# Binder mutations against a Peronosporaceae EF-hand domain-containing protein

Target, an EF-hand domain-containing protein from Peronosporaceae: MAPKKSTKAQEDGISENEVRALLIGKDGNLTRDFEAVLTRLFISFLEQPTDKSLTLEKLKDFSKICNDGKPFSDEEIKEIQTYFQCDENKGLTLKGFKDMYHTQSSAEPMETWRDMKKLGCVSLSE

Starting binder: MRSPREAVLKRLDREIDENAPPWMQREARRALEAALDAGFQADEFFRAVRGVRTPRALRRRLRRIGFE

This is the structural model for those sequences.
């Protein structure tokens, strides 16, 4: 849970409601712009350009960037592989990656904002 | 990214806790936990229960995706 008194988004001069509106549309789905950002991020973490899913190692690399150097634990990987769509090689698909961020952004939009800044995706703020 | 399980559970609190009776929130949380333990994807669950405001509707929607 991002604490109710978290000030990270306040440093940018943007409210939680404004962040939420950038991420989740009124219909409850990802906004078009956020979906495009997530697609670009997903592609940037593919081990090979022709891959259709993220390898376990690339998913851990992603976590290290977002979570202060901490990779996803084995239990968190198992949760991701269960809760979000993976392919037959147990790699997280684009749909799974989008669903993971749909879930986090609905729950804690400020955590997604923090992730996007750490990943260098500040274009959402404009 | 936060813990995946925590994120899924917190999404539920955000999506069904507005104006819902406390017992419906409790029933929905129990159902979500059971669905996750049974291997349902989170998106499957949330699509099924979107817009539900009564326990009868909740149970009907969950039965439709193969949930008891």
């Amino acid at each position: 849970m991002a604490p109710k008194k978290s000030t990270k988004a306040q440093e940018d001069g943007i409210s939680e409601n404004e962040v939420r509106a950038l991420l989740i549309g009124k219909d409850g789905n990802l906004t078009r712009d956020f979906e495009a950002v997530l697609t670009r991020l997903f592609i940037s973490f593919l081990e090979q350009p022709t891959d259709k899913s993220l390898t376990l190692e690339k998913l851990k690399d992603f976590s290290k960037i977002c979570n202060d150097g901490k990779p996803f634990s084995d239990e968190e990987i198992k949760e991701i592989q269960t809760y979000f769509q993976c392919d037959e090689n147990k790699g997280l698909t684009l749909k799974g990656f989008k669903d993971m961020y749909h879930t986090q952004s609905s729950a804690e939009p400020m955590e997604t904002w923090r992730d996007m800044k750490k990943l260098g995706c500040v274009s959402l703020s404009e | 990214m936060r813990s995946p399980r925590e994120a899924v559970l917190k999404r539920l609190d955000r999506e069904i806790d507005e104006n819902a009776p406390p017992w419906m929130q409790r029933e929905a949380r129990r159902a979500l936990e059971a669905a996750l333990d049974a291997g349902f994807q989170a998106d499957e669950f949330f699509r099924a229960v979107r817009g539900v405001r009564t326990p009868r509707a909740l149970r009907r929607r969950l039965r439709r995706i193969g949930f008891e």

Every structure and binding outcome here comes from computation, not experiment.

## L36→T and F40→H

In the starting binder, our first reference, L36 rests against target Y83, while loop residue F40 grazes T82 and Y83. Do L36→T and F40→H disrupt association?

No, predicted association improves, and this mutant becomes the reference. T36 keeps the Y83 contact, H40 grazes only T82, and binder V8 and A42 gain packing on target F84 and Y83, respectively. Closer seating against these rings may help, though neither mutation can be credited alone.

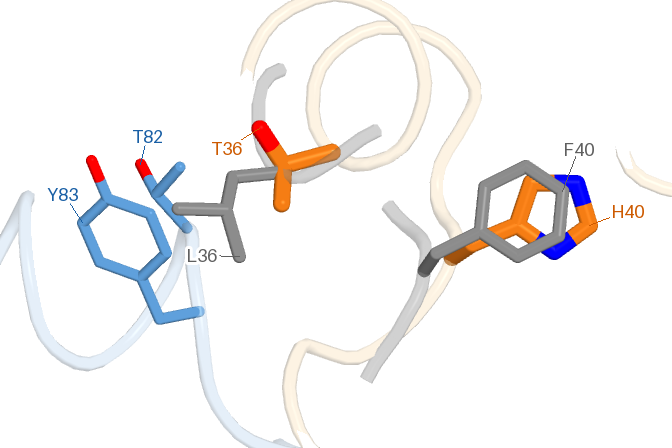
L36→T and F40→H near target T82 and Y83, with the old binder overlaid on the new pose (old side chains gray, new orange, target residues blue). Each close-up shows one of several predicted models, with close polar atoms joined by dashes; the text counts only contacts that most of the models share.

## A42→F

Binder A42, in helix 3, touches target Y83 and shares a backbone hydrogen bond with it. What is the expected outcome of A42→F?

Binding is likely comparable, so the reference stays. F42 reaches target Y83 and F84, but the backbone bond and several neighboring contacts disappear, perhaps canceling the gain.

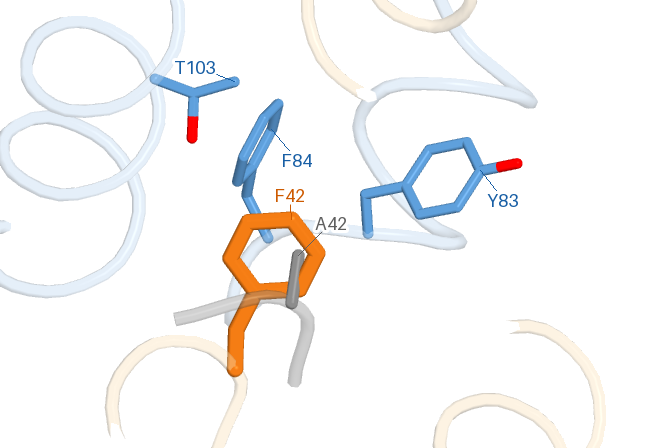
A42→F with target Y83, F84 and T103.

## V8→H and R50→Q

Binder V8, in helix 1, sits against target Y83, F84 and T103, while loop residue R50 brushes D27 and G28. Are V8→H and R50→Q tolerated?

No, predicted affinity falls sharply, and the mutant has no reliable placement. A larger, polar histidine may fit this mostly nonpolar site poorly, but R50→Q could also contribute.

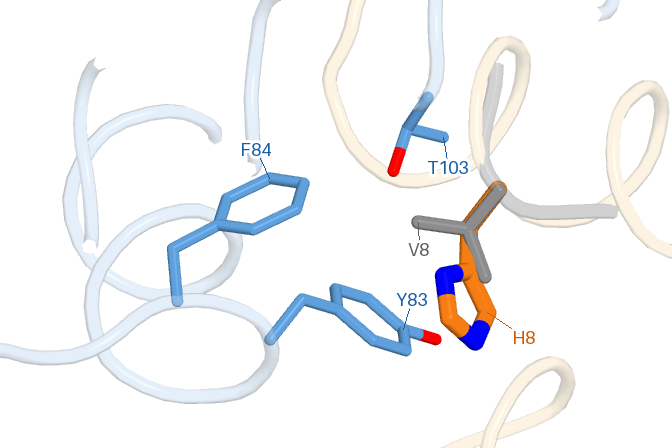
V8→H with target Y83, F84 and T103.

## R2→T and V8→I

The backbone of binder R2, in the N-terminal loop, hydrogen-bonds to target Q104, and V8 meets Y83, F84 and T103. Are R2→T and V8→I an upgrade?

No, they are a predicted sideways move and are not kept. T2 adds packing on target Q104 and a hydrogen bond to E108, while I8 keeps valine's partners. Opposing effects could be hidden in the pair.

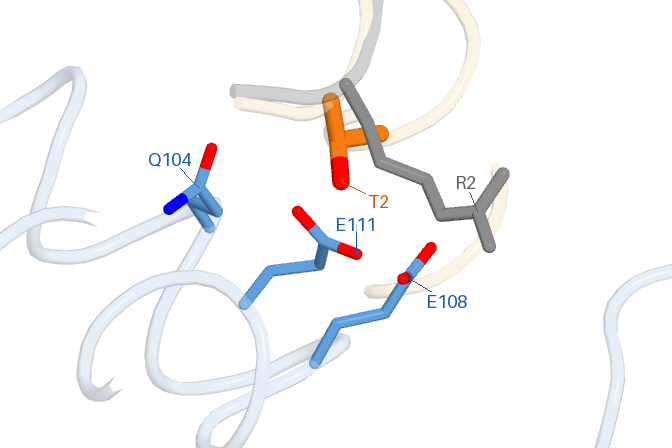
R2→T with target Q104, E108 and E111.

## P4→E, R14→M and D43→E

In binder helix 1, P4 lies against target E76, E79 and I80, and R14 touches A107 near the like-charged R20. In helix 3, D43 touches target D99. Which binds more tightly, the reference or the mutant with P4→E, R14→M and D43→E?

The reference does, by a large predicted margin, and the mutant's placement is uncertain. Repulsion between binder E4 and the two target glutamates is plausible, though the three mutations are not separated.

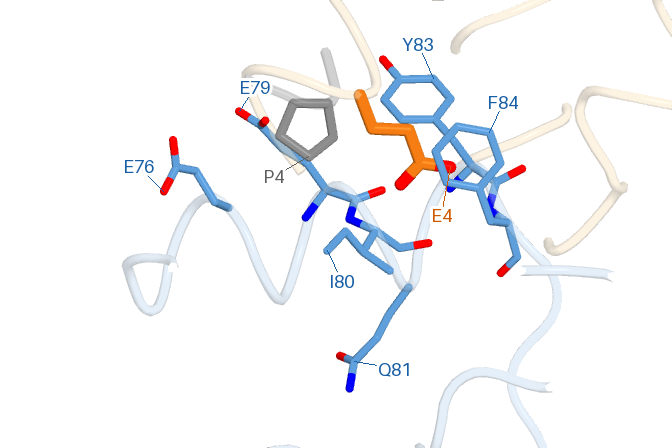
P4→E overlaid on the earlier pose, with target E76, E79, I80 and Y83.

## R2→K

Binder R2 holds target Q104 through its backbone. How would binding shift with R2→K?

It would probably not shift, and R2 stays. K2 keeps that bond and touches target E111 without forming a salt bridge, so exchanging positive side chains seems to offer little.

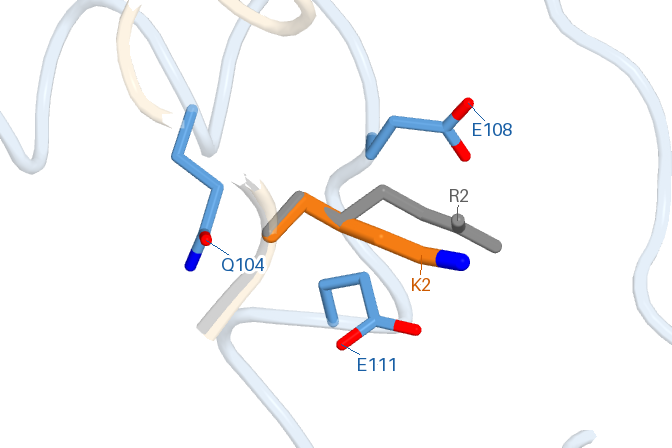
R2→K with target Q104, E108 and E111.

## R11→G and D43→M

Binder R11, in helix 1, lies along target H102, T103 and S106 and hydrogen-bonds to T103. Binder D43 touches target D99. Do R11→G and D43→M disrupt association?

Yes, predicted association is severely disrupted, leaving no dependable pose. Glycine removes the side chain and tends to destabilize helices, a possible explanation, although D43→M may share responsibility.

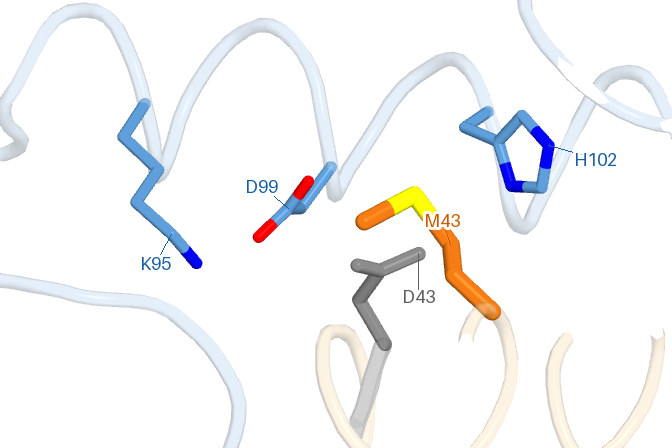
D43→M with target K95, D99 and H102.

## T36→S and Q41→R

Binder T36 touches target Y83, while loop residue Q41 touches Q85 and hydrogen-bonds to K95. What outcome is expected from T36→S and Q41→R?

Binding is likely comparable, and neither is adopted. S36 still meets target Y83. R41 spreads across Y83, F84 and Q85 and bonds to the Q81 backbone, but losing the K95 bond may offset this.

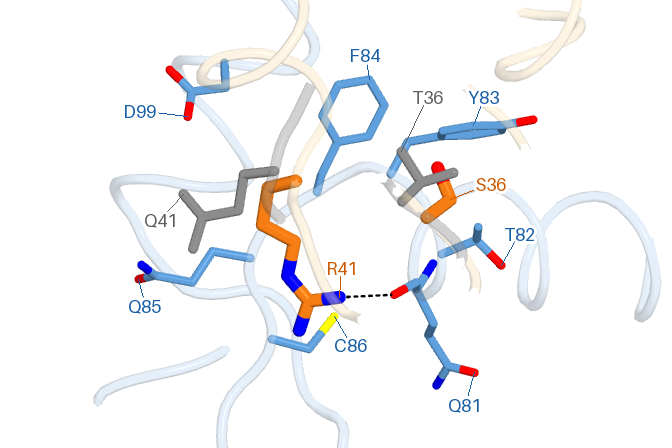
Q41→R and T36→S with target Q81, Y83, F84 and Q85.

## F46→P

Binder F46, in helix 3, only skims target T103. Is F46→P tolerated?

No, predicted affinity drops. P46 makes no consistent target contact, and binder Q41 loses target Q85. Proline lacks a backbone NH, so it may distort the helix and shift neighboring residues.

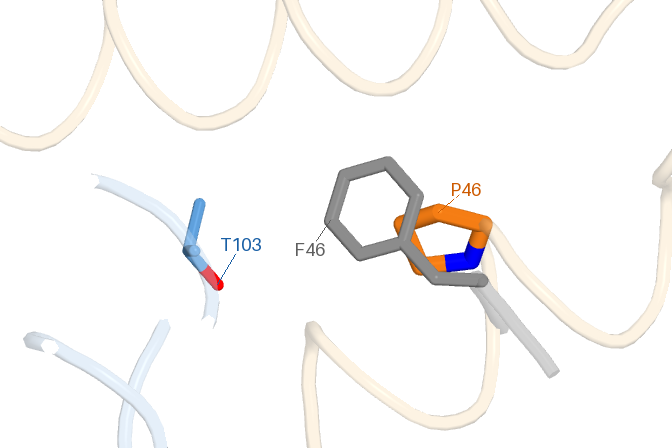
F46→P with target T103.

## R2→M and K10→Q

Binder R2 bonds to target Q104, while K10, in helix 1, touches A107 and forms a salt bridge with E108. Are R2→M and K10→Q an upgrade?

Yes, they are a predicted upgrade and give the new reference. M2 keeps the backbone bond and lies along target Q104, E108 and E111, while Q10 loses the salt bridge. Binder M1 gains target F62, S63 and C66. A better-packed N-terminus may explain the gain, though M1 also makes these contacts in the neutral R2→T, V8→I mutant.

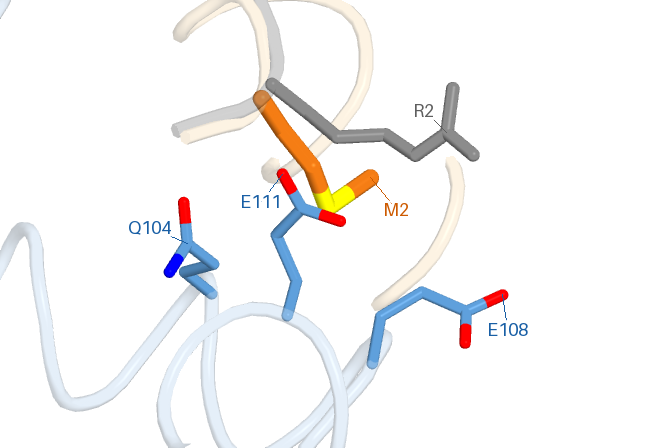
R2→M with target Q104, E108 and E111.

## Q41→L

Binder Q41 now touches only target Q85. Which binds more tightly, the reference or the Q41→L mutant?

The mutant is predicted to, and it becomes the reference. L41 contacts target Y83, F84 and Q85. Arginine reaches these too, with no gain alongside T36→S, suggesting that an uncharged, hydrophobic side chain suits this aromatic patch.

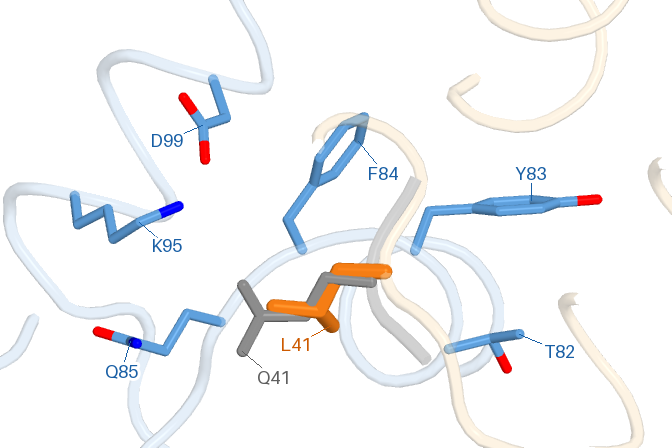
Q41→L with target Y83, F84 and Q85.

## Q10→K and D43→E

In this reference, binder Q10 hydrogen-bonds to target E108 and the A107 backbone. Binder D43 forms a salt bridge with target K95, close to the like-charged D99. How would binding shift with Q10→K and D43→E?

It would probably not shift, so the reference stands. K10 regains its salt bridge to target E108, but E43 loses K95, and binder R14 loses bridges to target E16 and E108. These changes may roughly balance.

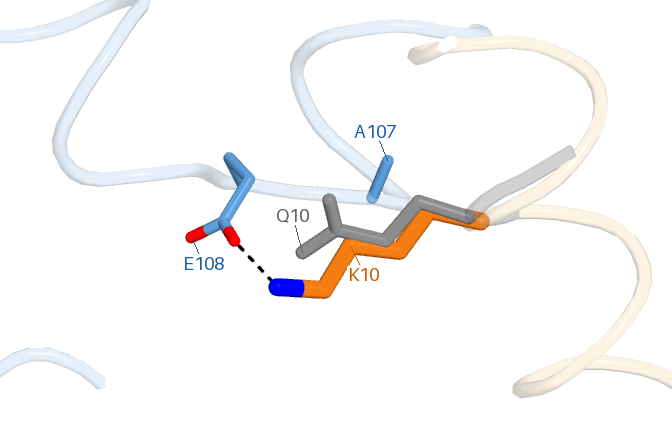
Q10→K with target A107 and E108.

## S3→L, Q10→S and R11→L

Binder loop residue S3 touches target E76, Q10 bonds to A107 and E108, and R11 meets T103, S106 and A107. Do S3→L, Q10→S and R11→L disrupt association?

Yes, predicted association suffers greatly, and no trustworthy pose emerges. Shortening two neighboring side chains may loosen helix 1 from the target, but no single mutation can be blamed.

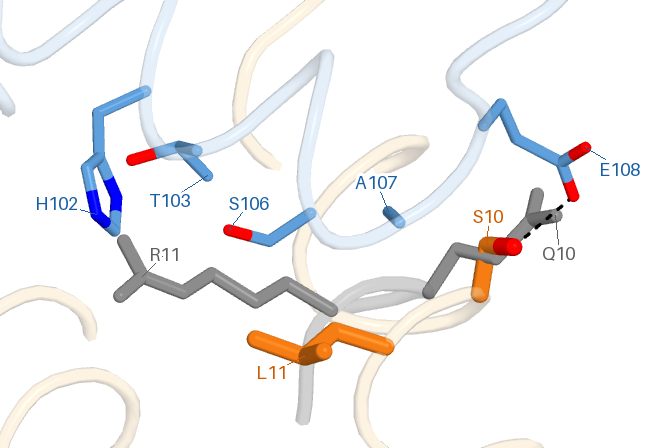
R11→L and Q10→S with target T103, S106, A107 and E108.

## Q10→K, L32→F and D43→E

Binder L32, in helix 2, has no lasting target contact, while Q10 meets target A107 and E108, and D43 meets K95 and D99. What is expected from Q10→K, L32→F and D43→E?

Binding is likely improved, and all three enter the reference. F32 reaches target Y83, while binder P4 and V8 gain Y83 and F84, respectively. Since the other two mutations are neutral as a pair, the gain points to L32→F, whose ring probably helps enclose the target tyrosine.

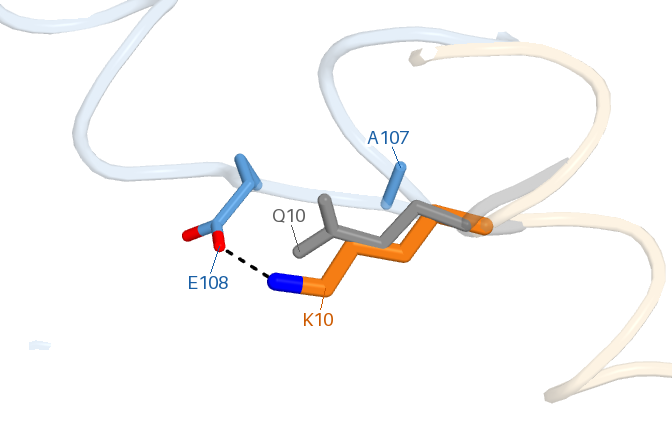
Q10→K with target A107 and E108.

## S3→R

Binder S3 touches target E76 on an acidic stretch of helix. Is S3→R tolerated?

Yes, with predicted affinity about unchanged, and S3 stays. R3 forms salt bridges with target E75 and E79, but binder P4 loses Y83. Charge pairs may gain little here because they compete with water.

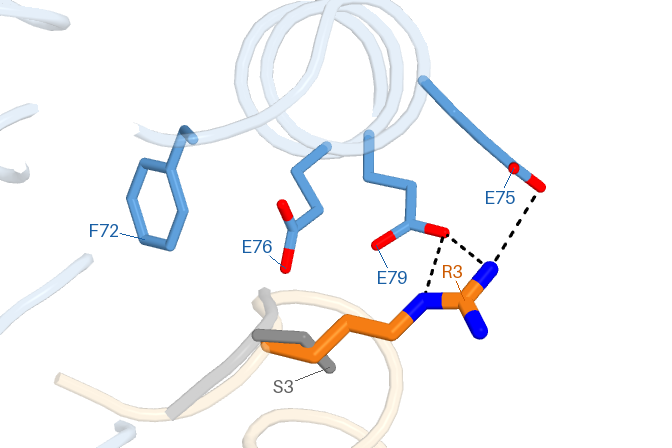
S3→R with target E75, E76 and E79.

## V8→I

Binder V8 nestles against target Y83, F84 and T103. Is V8→I alone an upgrade?

No, it is a predicted downgrade. I8 loses target F84, and binder F46 loses T103. The extra carbon may crowd the site, although the neutral result alongside R2→T suggests that the cost depends on context.

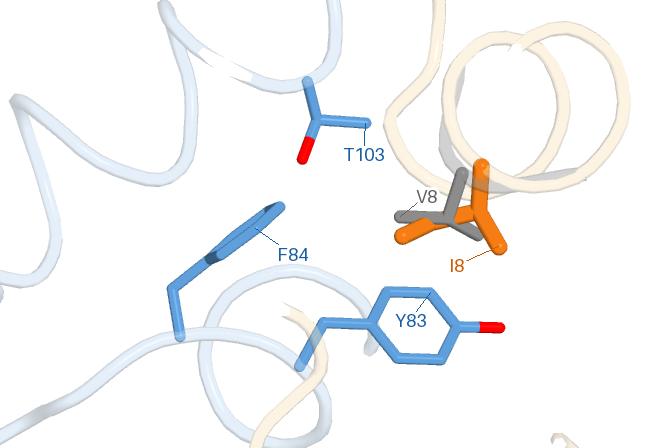
V8→I with target Y83, F84 and T103.

## P4→L

Binder P4, at the start of helix 1, contacts target F72, E76, E79, I80 and Y83. Which binds more tightly, the reference or the P4→L mutant?

The reference does, by a wide predicted margin. L4 touches only target I80 and M100, and binder M1 loses F62, S63 and C66. Proline's compact, rigid ring probably both fits this site and positions the N-terminus.

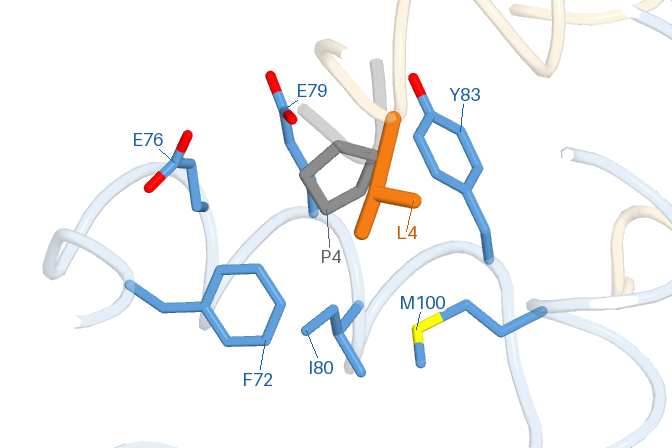
P4→L with target F72, E76, E79, I80, Y83 and M100.

## V8→I and V49→A

Binder V8 meets target Y83, F84 and T103, whereas V49, in helix 3, makes no regular target contact. How would binding shift with V8→I and V49→A?

It would likely weaken, so both valines stay. I8 again loses target F84, and A49 remains out of contact. The resemblance to V8→I alone suggests that isoleucine is the main cause.

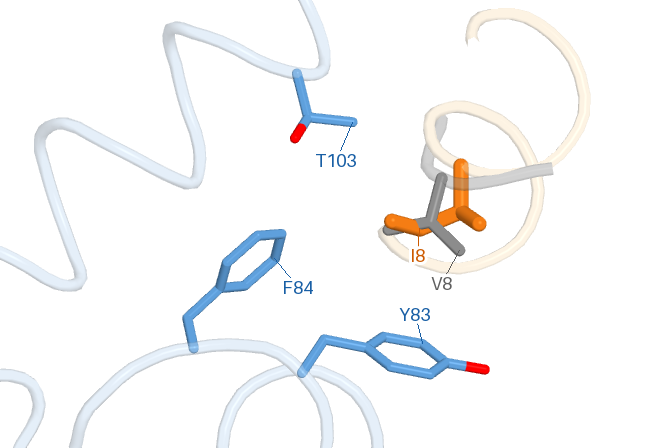
V8→I with target Y83, F84 and T103.

## R11→M

Binder R11 runs along target H102, T103 and S106, hydrogen-bonding to T103. Does R11→M disrupt association?

No, predicted association is essentially unaffected, and R11 is retained. M11 still covers target T103 and S106, while binder E43 gains hydrogen bonds to H102 and T103. A long, unbranched side chain may matter more here than charge.

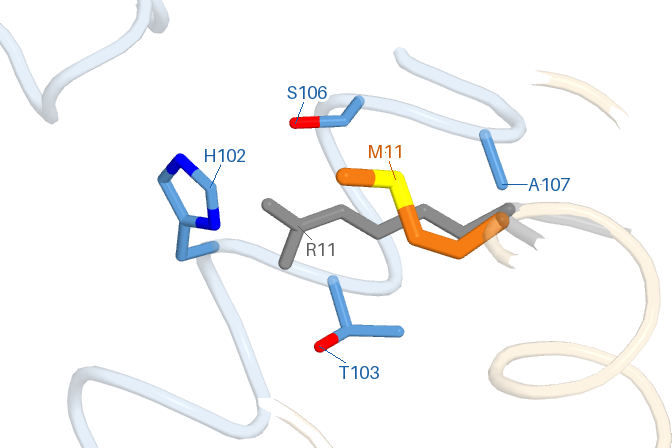
R11→M with target H102, T103, S106 and A107.

## The resulting binder

The best design is the Q10→K, L32→F, D43→E mutant, predicted to bind far better than the start. With K10 restored, its net mutations are R2→M, L32→F, L36→T, F40→H, Q41→L and D43→E.

Final binder: MMSPREAVLKRLDREIDENAPPWMQREARRAFEAATDAGHLAEEFFRAVRGVRTPRALRRRLRRIGFE

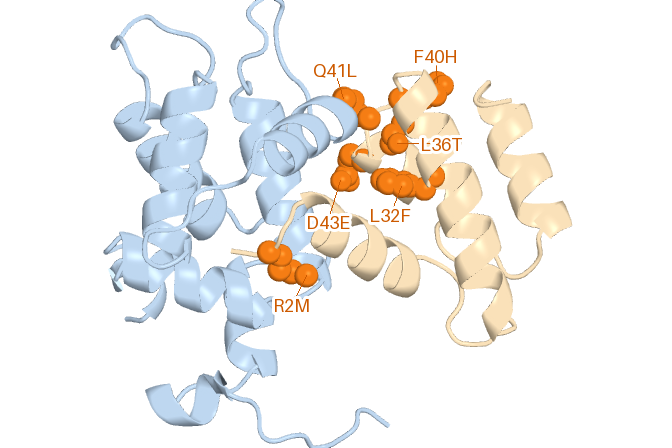
The final complex, with the target pale blue, the binder pale orange and side chains that differ from the start as orange spheres.

## What this target wants

The predictions favor close packing around target Y83 and F84. On the binder, that means a compact valine at 8, an aromatic ring at 32 and a hydrophobic leucine at 41, with A42 bonding to Y83 through the backbone. Position 36 accepts threonine or serine in the combinations tried.

At the binder's N-terminus, they favor proline at 4, M1 against target F62, S63 and C66, and M2 along Q104, E108 and E111, though M2's benefit is not isolated. Binder position 11 appears to need a long side chain, arginine or methionine, over target T103 and S106.

The predictions disfavor leucine at binder position 4, enlargement at 8 and proline at 46. Glutamate at 4 and glycine or leucine at 11 are suspect, but appear only in combinations. Extra salt bridges from position 3 bring no predicted gain, so shape and packing look more valuable than added charge.